# Mutating a nanobody against an ABM domain-containing protein

The target was an ABM domain-containing protein from Alteromonadales.

Target sequence: MITVLFRWDIKPQYEQAFKEGWSEIIHRNIEKYGALGSRLHKTHDNQWISYSQWSSEQHYKNAQNCQDKHEQARIKMVTAIQKSYEPIIMVPMLDHLLASETSIPQLLP

Starting nanobody, numbered sequentially rather than by an antibody scheme: QVQLVESGGALVQPGGSLRLSCAASGFISKIKFMRWYRQAPGKEREWVAGMLRDSGSTSYEDSVKGRFTISRDDARNTVYLQMNSLKPEDTAVYYCNVLRSNEYWGQGTQVTVSS

Predicted structure:
């Protein structure tokens, strides 16, 4: 298992488009390319950071180099980006994260 | 470093057409995304259109869909914005923008749509 850290500076007026495109990419990666899930974060100074887990570095590379890049999702994300930082690939050395066992409550309509 | 020079801005009547050009030079081999923005007087700069460098896939702001077309000529390192059915609300300074790791901006070209 590896983790990949991505960071972006995002135009505030396009945050919704960014979240939608990012989510579509993540769902594809989980479904087709051995991604183990991801979490997207926003800092108070409007930097956006994702923490993504992958079965292996090869699974990550396959997703990055695939022919079906999910172009409409990619363009939604890129529309919002002011700056894209180099990804950081990491290997977990110790892991004390707790899994959530609670279902997310349904929000009222 | 990337340098961008826009051209083609003009005064045009409502319903008219105009093609903007953006010539790119410098370290352009790693450009990921090409975009057009516009800024009307007293307003914030807004995104108009974008194109992914690798696939050519495009997207447009809702008010310009079906009227504006972003395209490119890789041999000339030039990005275009074809603007058809122009309206007075399209009056703005139009800016070319590219994304590598950072954004790079052109100086802008004025488009005025007026009777």
């Amino acid at each position: 298992m590896i983790t990949v850290l991505f960071r972006w500076d995002i135009k505030p007026q396009y945050e919704q488009a960014f979240k939608e495109g990012w989510s579509e990419i993540i769902h594809r990666n989980i479904e087709k390319y051995g991604a183990l899930g991801s979490r997207l974060h926003k800092t108070h100074d409007n930097q956006w950071i994702s923490y993504s887990q992958w079965s292996s570095e090869q699974h990550y590379k396959n997703a990055q180099n695939c022919q079906d890049k999910h172009e409409q999702a990619r363009i939604k994300m890129v529309t919002a980006i002011q700056k894209s930082y180099e990804p950081i690939i990491m290997v977990p050395m110790l892991d004390h994260l707790l899994a959530s066992e609670t279902s997310i409550p349904q929000l009222l309509p | 470093q990337v340098q961008l020079v826009e051209s083609g801005g003009a005064l045009v009547q409502p319903g008219g057409s105009l093609r903007l050009s953006c010539a790119a030079s410098g370290f352009i081999s790693k450009i990921k995304f090409m975009r057009w923005y516009r800024q009307a007087p007293g307003k914030e700069r807004e995104w108009v259109a974008g194109m992914l460098r690798d696939s050519g896939s495009t997207s447009y702001e809702d008010s310009v869909k079906g009227r504006f077309t972003i395209s490119r000529d890789d041999a000339r390192n030039t990005v275009y914005l074809q603007m058809n059915s122009l309206k007075p609300e399209d009056t703005a300074v139009y800016y070319c923008n590219v994304l590598r790791s950072n954004e790079y901006w052109g100086q802008g070209t004025q488009v005025t749509v007026s009777s």

Every structure and effect reported here was predicted by a structural model, and although plausible, none was verified by experiment.

Step 1. The starting nanobody, as the first working design, received asparagine in place of Ser55 and threonine in place of Ser101. Ser55, in CDR2, had hydrogen-bonded to the target's Glu71, while Ser101, in CDR3, had bonded backbone to backbone with the target's Ser84. The variant ranked lower and was dropped. The model could not place it reliably, and neither mutation could be singled out as the cause.

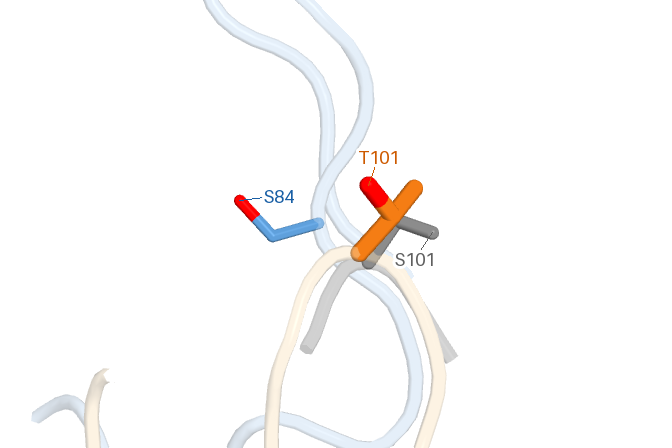
Threonine in place of Ser101 near the target's Ser84, with the old side chain gray, the new one orange and target residues blue. These views use one predicted model apiece and draw its polar contacts as dashes; the text goes by what most predictions agree on, which may be fewer bonds.

Step 2. Tryptophan was tried in place of Leu52, a CDR2 residue that lay against the target's helical residues Glu71, Arg74 and Ile75. Predicted affinity decreased, and leucine stayed. No dependable binding geometry emerged, perhaps because the indole ring was too large to fit against the helix.

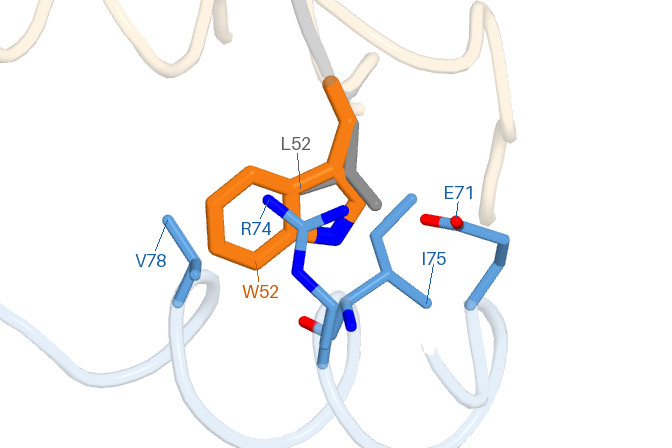
Tryptophan in place of Leu52, overlaid on the earlier pose, with the target's Glu71, Arg74, Ile75 and Val78.

Step 3. CDR2 received threonine in place of Ser57 and tyrosine in place of Ser59. These serines had touched the target's Glu71 and Ile75, respectively. The pair came out behind in the prediction and was discarded. Its placement was uncertain, though added bulk may have crowded the helix.

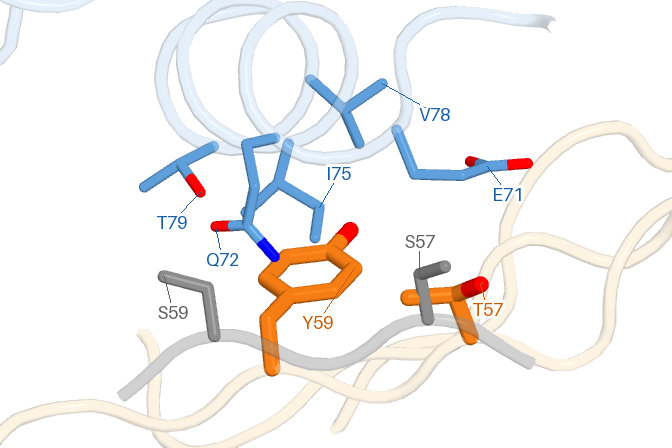
Threonine in place of Ser57 and tyrosine in place of Ser59, with the target's Glu71, Gln72, Ile75, Val78 and Thr79.

Step 4. Threonine in place of Ser55 was combined with alanine in place of Ser57, changing two serines that contacted the target's Glu71. The modelled interaction got stronger, and this became the working design. Thr55 rested against the target's Lys69 and Glu71, and Ala57 kept its contact with Glu71. The binder's Asp54 also no longer sat close to the like-charged Glu71. Broader packing and less repulsion probably helped, although the two mutations were not tested separately.

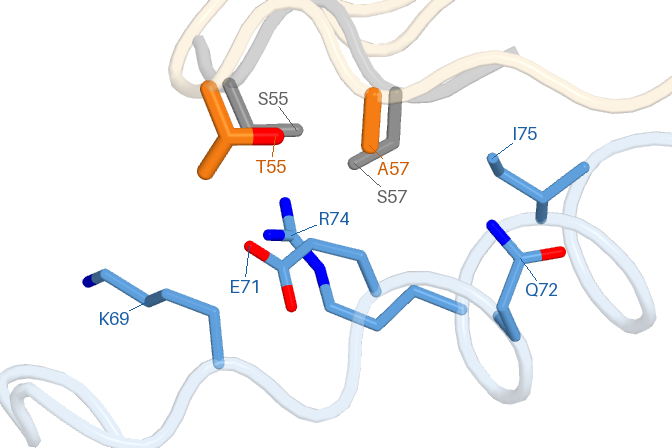
Threonine in place of Ser55 and alanine in place of Ser57, with the target's Lys69, Glu71, Gln72, Arg74 and Ile75.

Step 5. Tyrosine went in place of Thr55, which touched the target's Lys69 and Glu71, and lysine in place of Ser59, which touched its Ile75. The calculation strongly disfavored the variant, and it was set aside. The model settled on no clear arrangement. Either large side chain might have obstructed the close approach of CDR2.

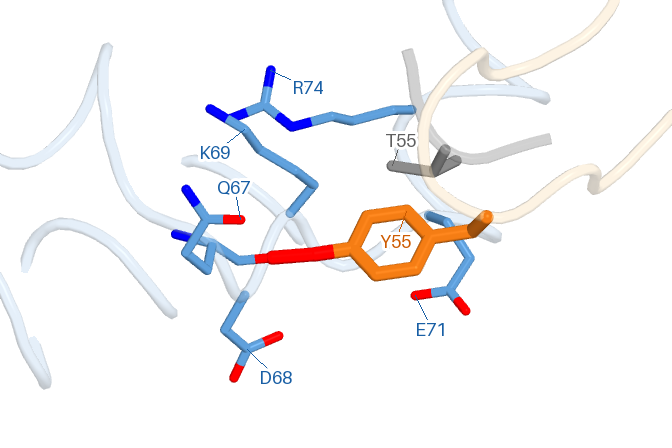
Tyrosine in place of Thr55, with the target's Gln67, Asp68, Lys69, Glu71 and Arg74.

Step 6. The mutations were leucine in place of Arg35 and lysine in place of Ala57, which lay against the target's Glu71. Arg35, in CDR1, had hydrogen-bonded to the target backbone at Val78 and Ile81 while sitting near the like-charged Lys11 of the target. Predicted affinity decreased sharply, and both were dropped. Without a trustworthy pose, the cause remained open. Lysine could in principle have paired with Glu71, but may have been too long for the space.

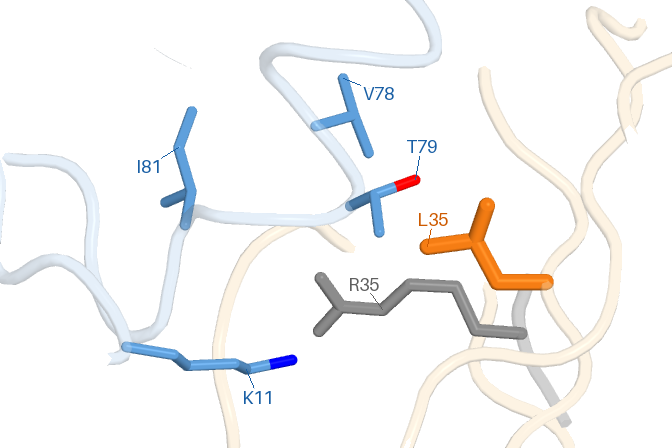
Leucine in place of Arg35, with the target's Lys11, Val78, Thr79 and Ile81.

Step 7. Serine was put in place of Leu52, which covered the target's Glu71, Arg74 and Ile75. This variant ranked far lower and was not kept. Its position on the target was poorly defined, suggesting that this working design depended on the leucine's packing.

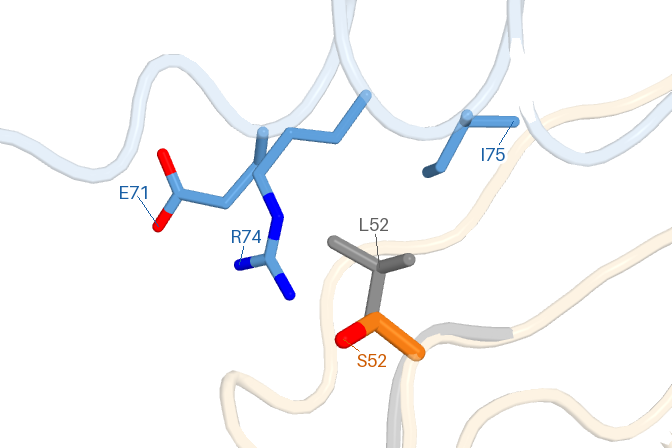
Serine in place of Leu52, overlaid on the earlier pose, with the target's Glu71, Arg74 and Ile75.

Step 8. Methionine was introduced in place of Arg35, which bonded to the target backbone and lay close to the target's Lys11. The variant came out ahead in the prediction and became the working design. Met35 only grazed the target's Lys11, Val78 and Thr79, but the binder's Phe33 gained contact with Thr79 and its Leu99 with Val78. Removing charge repulsion and letting the neighbors settle closer probably outweighed the lost hydrogen bonds. Leucine had also removed the charge in step 6, but its shape or the accompanying lysine may have masked any benefit.

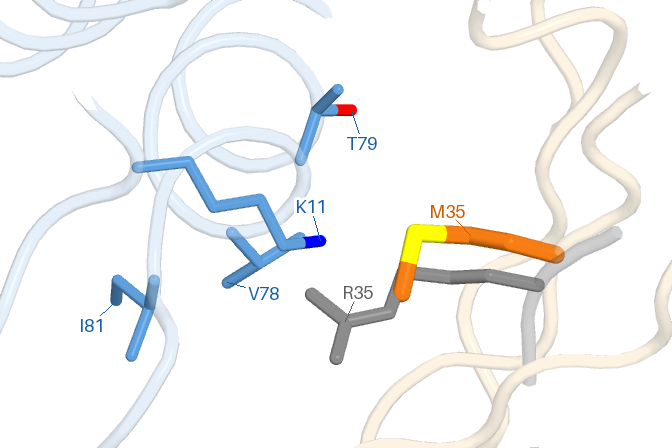
Methionine in place of Arg35, with the target's Lys11, Val78, Thr79 and Ile81.

Step 9. Leucine in place of Phe33 was paired with arginine in place of Ala57. The phenylalanine, in CDR1, had covered the target's Ile75, Val78 and Thr79, and the alanine had touched its Glu71. The modelled interaction got much weaker, so the pair was discarded. No reliable complex was obtained. As in step 6, a long, positive side chain at position 57 was a possible but unproven cause.

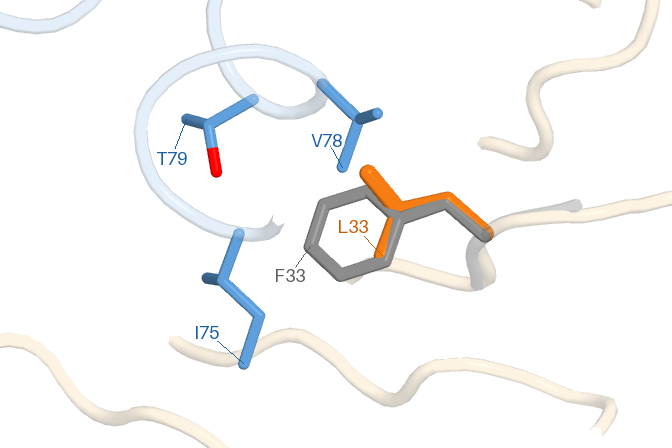
Leucine in place of Phe33, overlaid on the earlier pose, with the target's Ile75, Val78 and Thr79.

Step 10. Glycine was tested in place of Ser101, whose backbone bonded to that of the target's Ser84. The calculation disfavored it, and serine was retained. The backbone bond survived, so the contacts did not explain the decline.

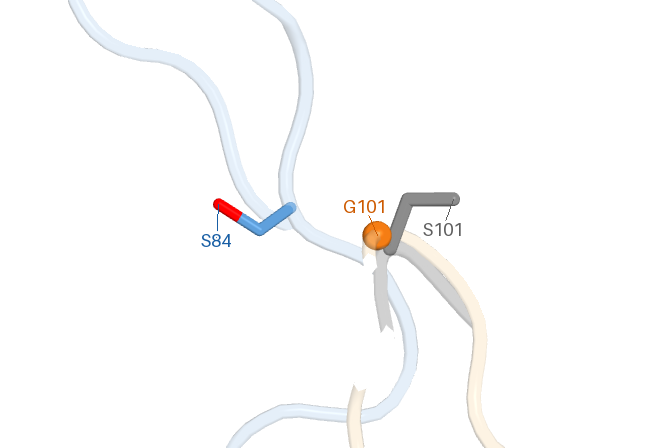
Glycine in place of Ser101, with the target's Ser84.

Step 11. Valine went in place of Phe33, which lay across the target's Ile75, Val78 and Thr79, and arginine in place of Ser101, the backbone partner of the target's Ser84. Predicted affinity was essentially unchanged, and the working design stood. Val33 reached only Val78, but the binder's Met35 gained contact with Thr79, possibly compensating. Arg101 kept the bond to Ser84, which required no particular side chain.

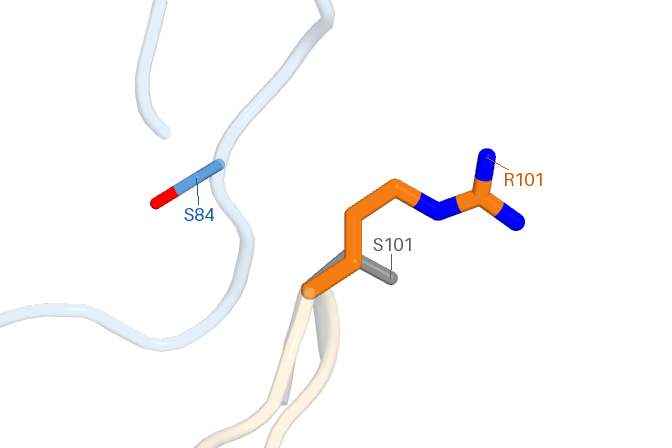
Arginine in place of Ser101, with the target's Ser84.

Step 12. Threonine in place of Ser59 added a methyl group to a residue touching the target's Ile75. The variant came out far behind in the prediction and was dropped. Thr59 still touched Ile75, but other contacts disappeared. The binder's Tyr37 lost its hydrogen bond to the backbone of the target's Thr79, its Trp47 no longer lay against the target's Tyr14, and its Thr58 lost a backbone hydrogen bond to the target's Gln72. Even this small branch seemed to shift the binder, consistent with the results for tyrosine and lysine here.

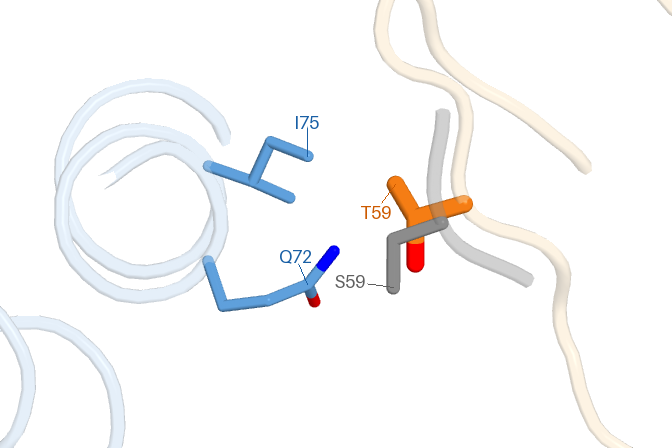
Threonine in place of Ser59, with the target's Gln72 and Ile75.

Step 13. CDR3 received alanine in place of Leu99, which contacted the target's Val78 and Ile81, and glutamine in place of Asn102, which contacted its Lys83. The pair ranked much lower and was abandoned. The binding mode was unresolved. Lost hydrophobic contact at position 99 was a plausible cause, but was not isolated.

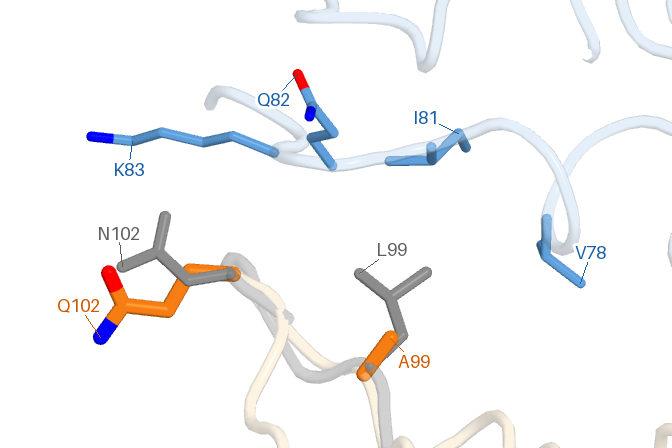
Alanine in place of Leu99 and glutamine in place of Asn102, overlaid on the earlier pose, with the target's Val78, Ile81, Gln82 and Lys83.

Step 14. Valine was placed at the position of Thr55, which in this working design touched the target's Lys69 and Glu71 and also hydrogen-bonded to Glu71. Predicted affinity decreased steeply, and threonine stayed. Val55 merely brushed the target's Glu71 and Arg74. Valine has nearly the shape of threonine but lacks its hydroxyl, so that group probably mattered beside the carboxylate.

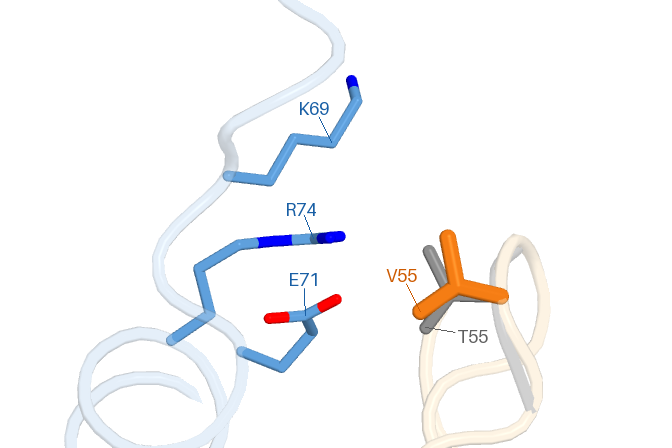
Valine in place of Thr55, with the target's Lys69, Glu71 and Arg74.

Step 15. Serine in place of Leu52, the residue covering the target's Glu71, Arg74 and Ile75, was tried again, now with Met35 present. It ranked about level with the working design and was not adopted. Ser52 made only glancing contact with Glu71 and Ile75, and the binder's Asp54 lost its salt bridge to Arg74. However, the binder's Phe33 traded the target's Thr79 for Arg74, and Met35 settled against the target's Ile75 and Val78. This repacking may have supplied compensation that was unavailable with Arg35 in step 7.

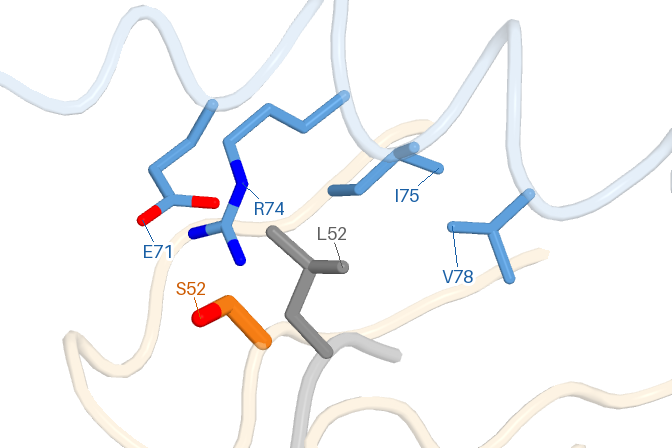
Serine in place of Leu52, with the target's Glu71, Arg74, Ile75 and Val78.

Step 16. Glycine in place of Phe33 was combined with proline in place of Thr55. The phenylalanine had covered the target's Ile75, Val78 and Thr79, and the threonine had touched its Lys69 and bonded to its Glu71. The modelled interaction got far weaker, and neither mutation was kept. The model found no convincing fit. Losing the ring, losing the hydroxyl or constraining CDR2 could each have contributed.

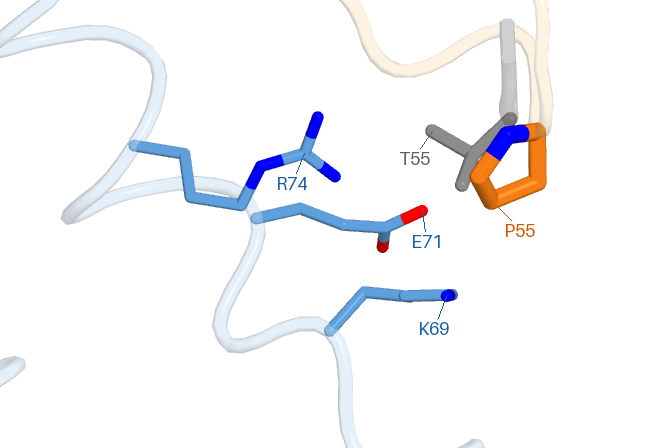
Proline in place of Thr55, overlaid on the earlier pose, with the target's Lys69, Glu71 and Arg74.

Step 17. Serine in place of Leu52 was joined by glycine in place of Ser101. The leucine had lain against the target's Glu71, Arg74 and Ile75, and Ser101 had bonded to the backbone of its Ser84. The calculation favored the combination, which became the working design. Ser52 now hydrogen-bonded to Glu71, Gly101 kept the backbone bond, and the binder's Phe33 and Met35 repacked as in step 15. This time Asp54 of the binder retained its salt bridge to Arg74. Neither mutation had helped alone, so glycine's flexibility may have let CDR3 hold its place while CDR2 adjusted.

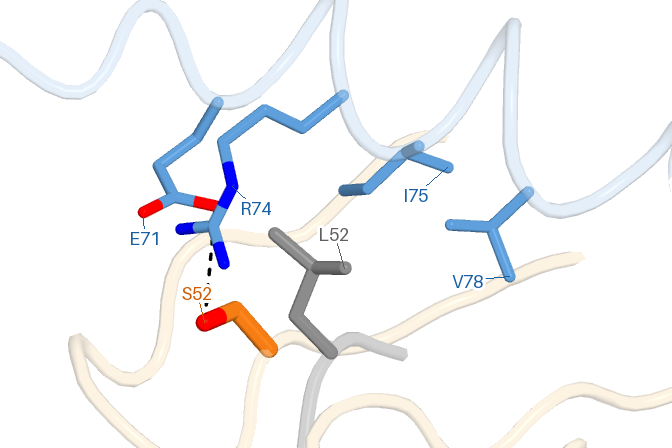
Serine in place of Leu52, with the target's Glu71, Arg74, Ile75 and Val78.

Step 18. Tyrosine went in place of Phe33, which now contacted the target's Arg74, Ile75 and Val78, and isoleucine in place of Asn102, which touched its Lys83. The modelled interaction was about as strong as before, and the working design was retained. Tyr33 kept the ring's contacts and reached the target's Glu71 with a hydrogen bond, while Ile102 still touched Lys83. The binder's Thr55 lost contact with the target's Lys69, perhaps offsetting any gain.

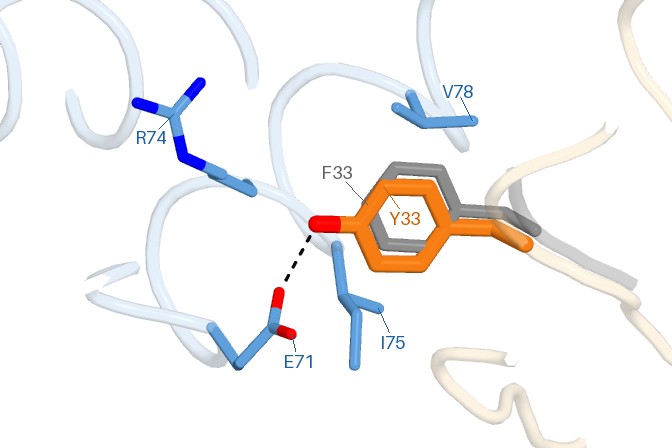
Tyrosine in place of Phe33, with the target's Glu71, Arg74, Ile75 and Val78.

Step 19. Tyrosine in place of Phe33, the ring against the target's Arg74, Ile75 and Val78, was paired with leucine in place of Arg53, a CDR2 residue with no lasting target contact. Predicted affinity hardly moved, and the pair was not adopted. Tyr33 again bonded to the target's Glu71 but no longer touched Arg74, and Leu53 made no consistent contact. The binder's Trp47 gained a hydrogen bond to the target's Thr79, while its Met35 lost touch with that residue. These changes appeared to cancel.

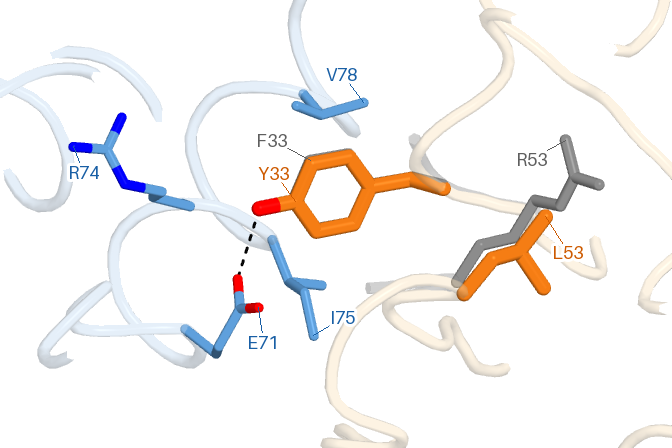
Tyrosine in place of Phe33 and leucine in place of Arg53, with the target's Glu71, Arg74, Ile75 and Val78.

The best design overall came from step 17 and carried the mutations Met35, Ser52, Thr55, Ala57 and Gly101. It ranked far higher than the starting nanobody, and its interface was predicted with moderate confidence.

Final sequence: QVQLVESGGALVQPGGSLRLSCAASGFISKIKFMMWYRQAPGKEREWVAGMSRDTGATSYEDSVKGRFTISRDDARNTVYLQMNSLKPEDTAVYYCNVLRGNEYWGQGTQVTVSS

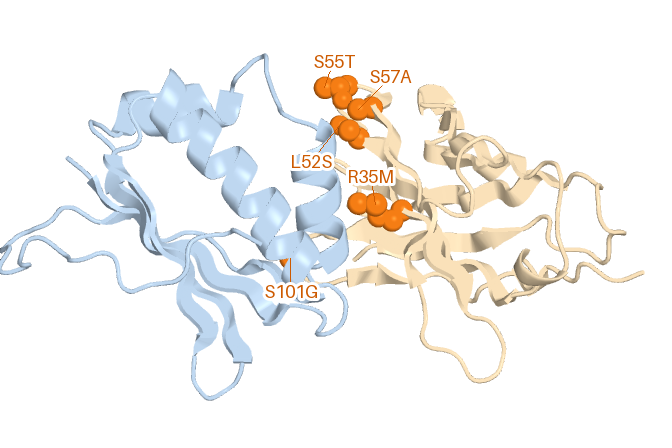
The final complex, with the target pale blue, the binder pale orange and side chains that differ from the start as orange spheres.

The predictions favored a binder that covered the target's Ile75, Val78, Thr79 and Ile81 with nonpolar side chains, supplied by Phe33, Met35 and Leu99. Position 33 tolerated tyrosine or valine in paired mutations. Position 35, near the target's Lys11, did better with neutral methionine than with arginine.

Along the target's Glu71, Gln72 and Ile75, the calculation preferred small CDR2 residues: hydroxyl-bearing threonine at 55, alanine alongside it at 57, and unbranched serine at 59. Serine at 52 was favored only in a design that also had Met35 and Gly101.

Several polar contacts were present in both the starting and final models, although never tested by mutation. The binder's Asp54 paired with the target's Arg74, its Glu103 and framework Tyr37 engaged the target's Lys11, and the backbone of its Trp47 bonded to the target's Tyr14. Position 101 held the target's Ser84 through the backbone, with the best side chain depending on the rest of the design.

The predictions argued against tryptophan at 52, removal of the hydroxyl at 55 and anything larger than serine at 59. Less certainly, because these were tried only in pairs, they also discouraged long, positive side chains at 57 and trimming Leu99.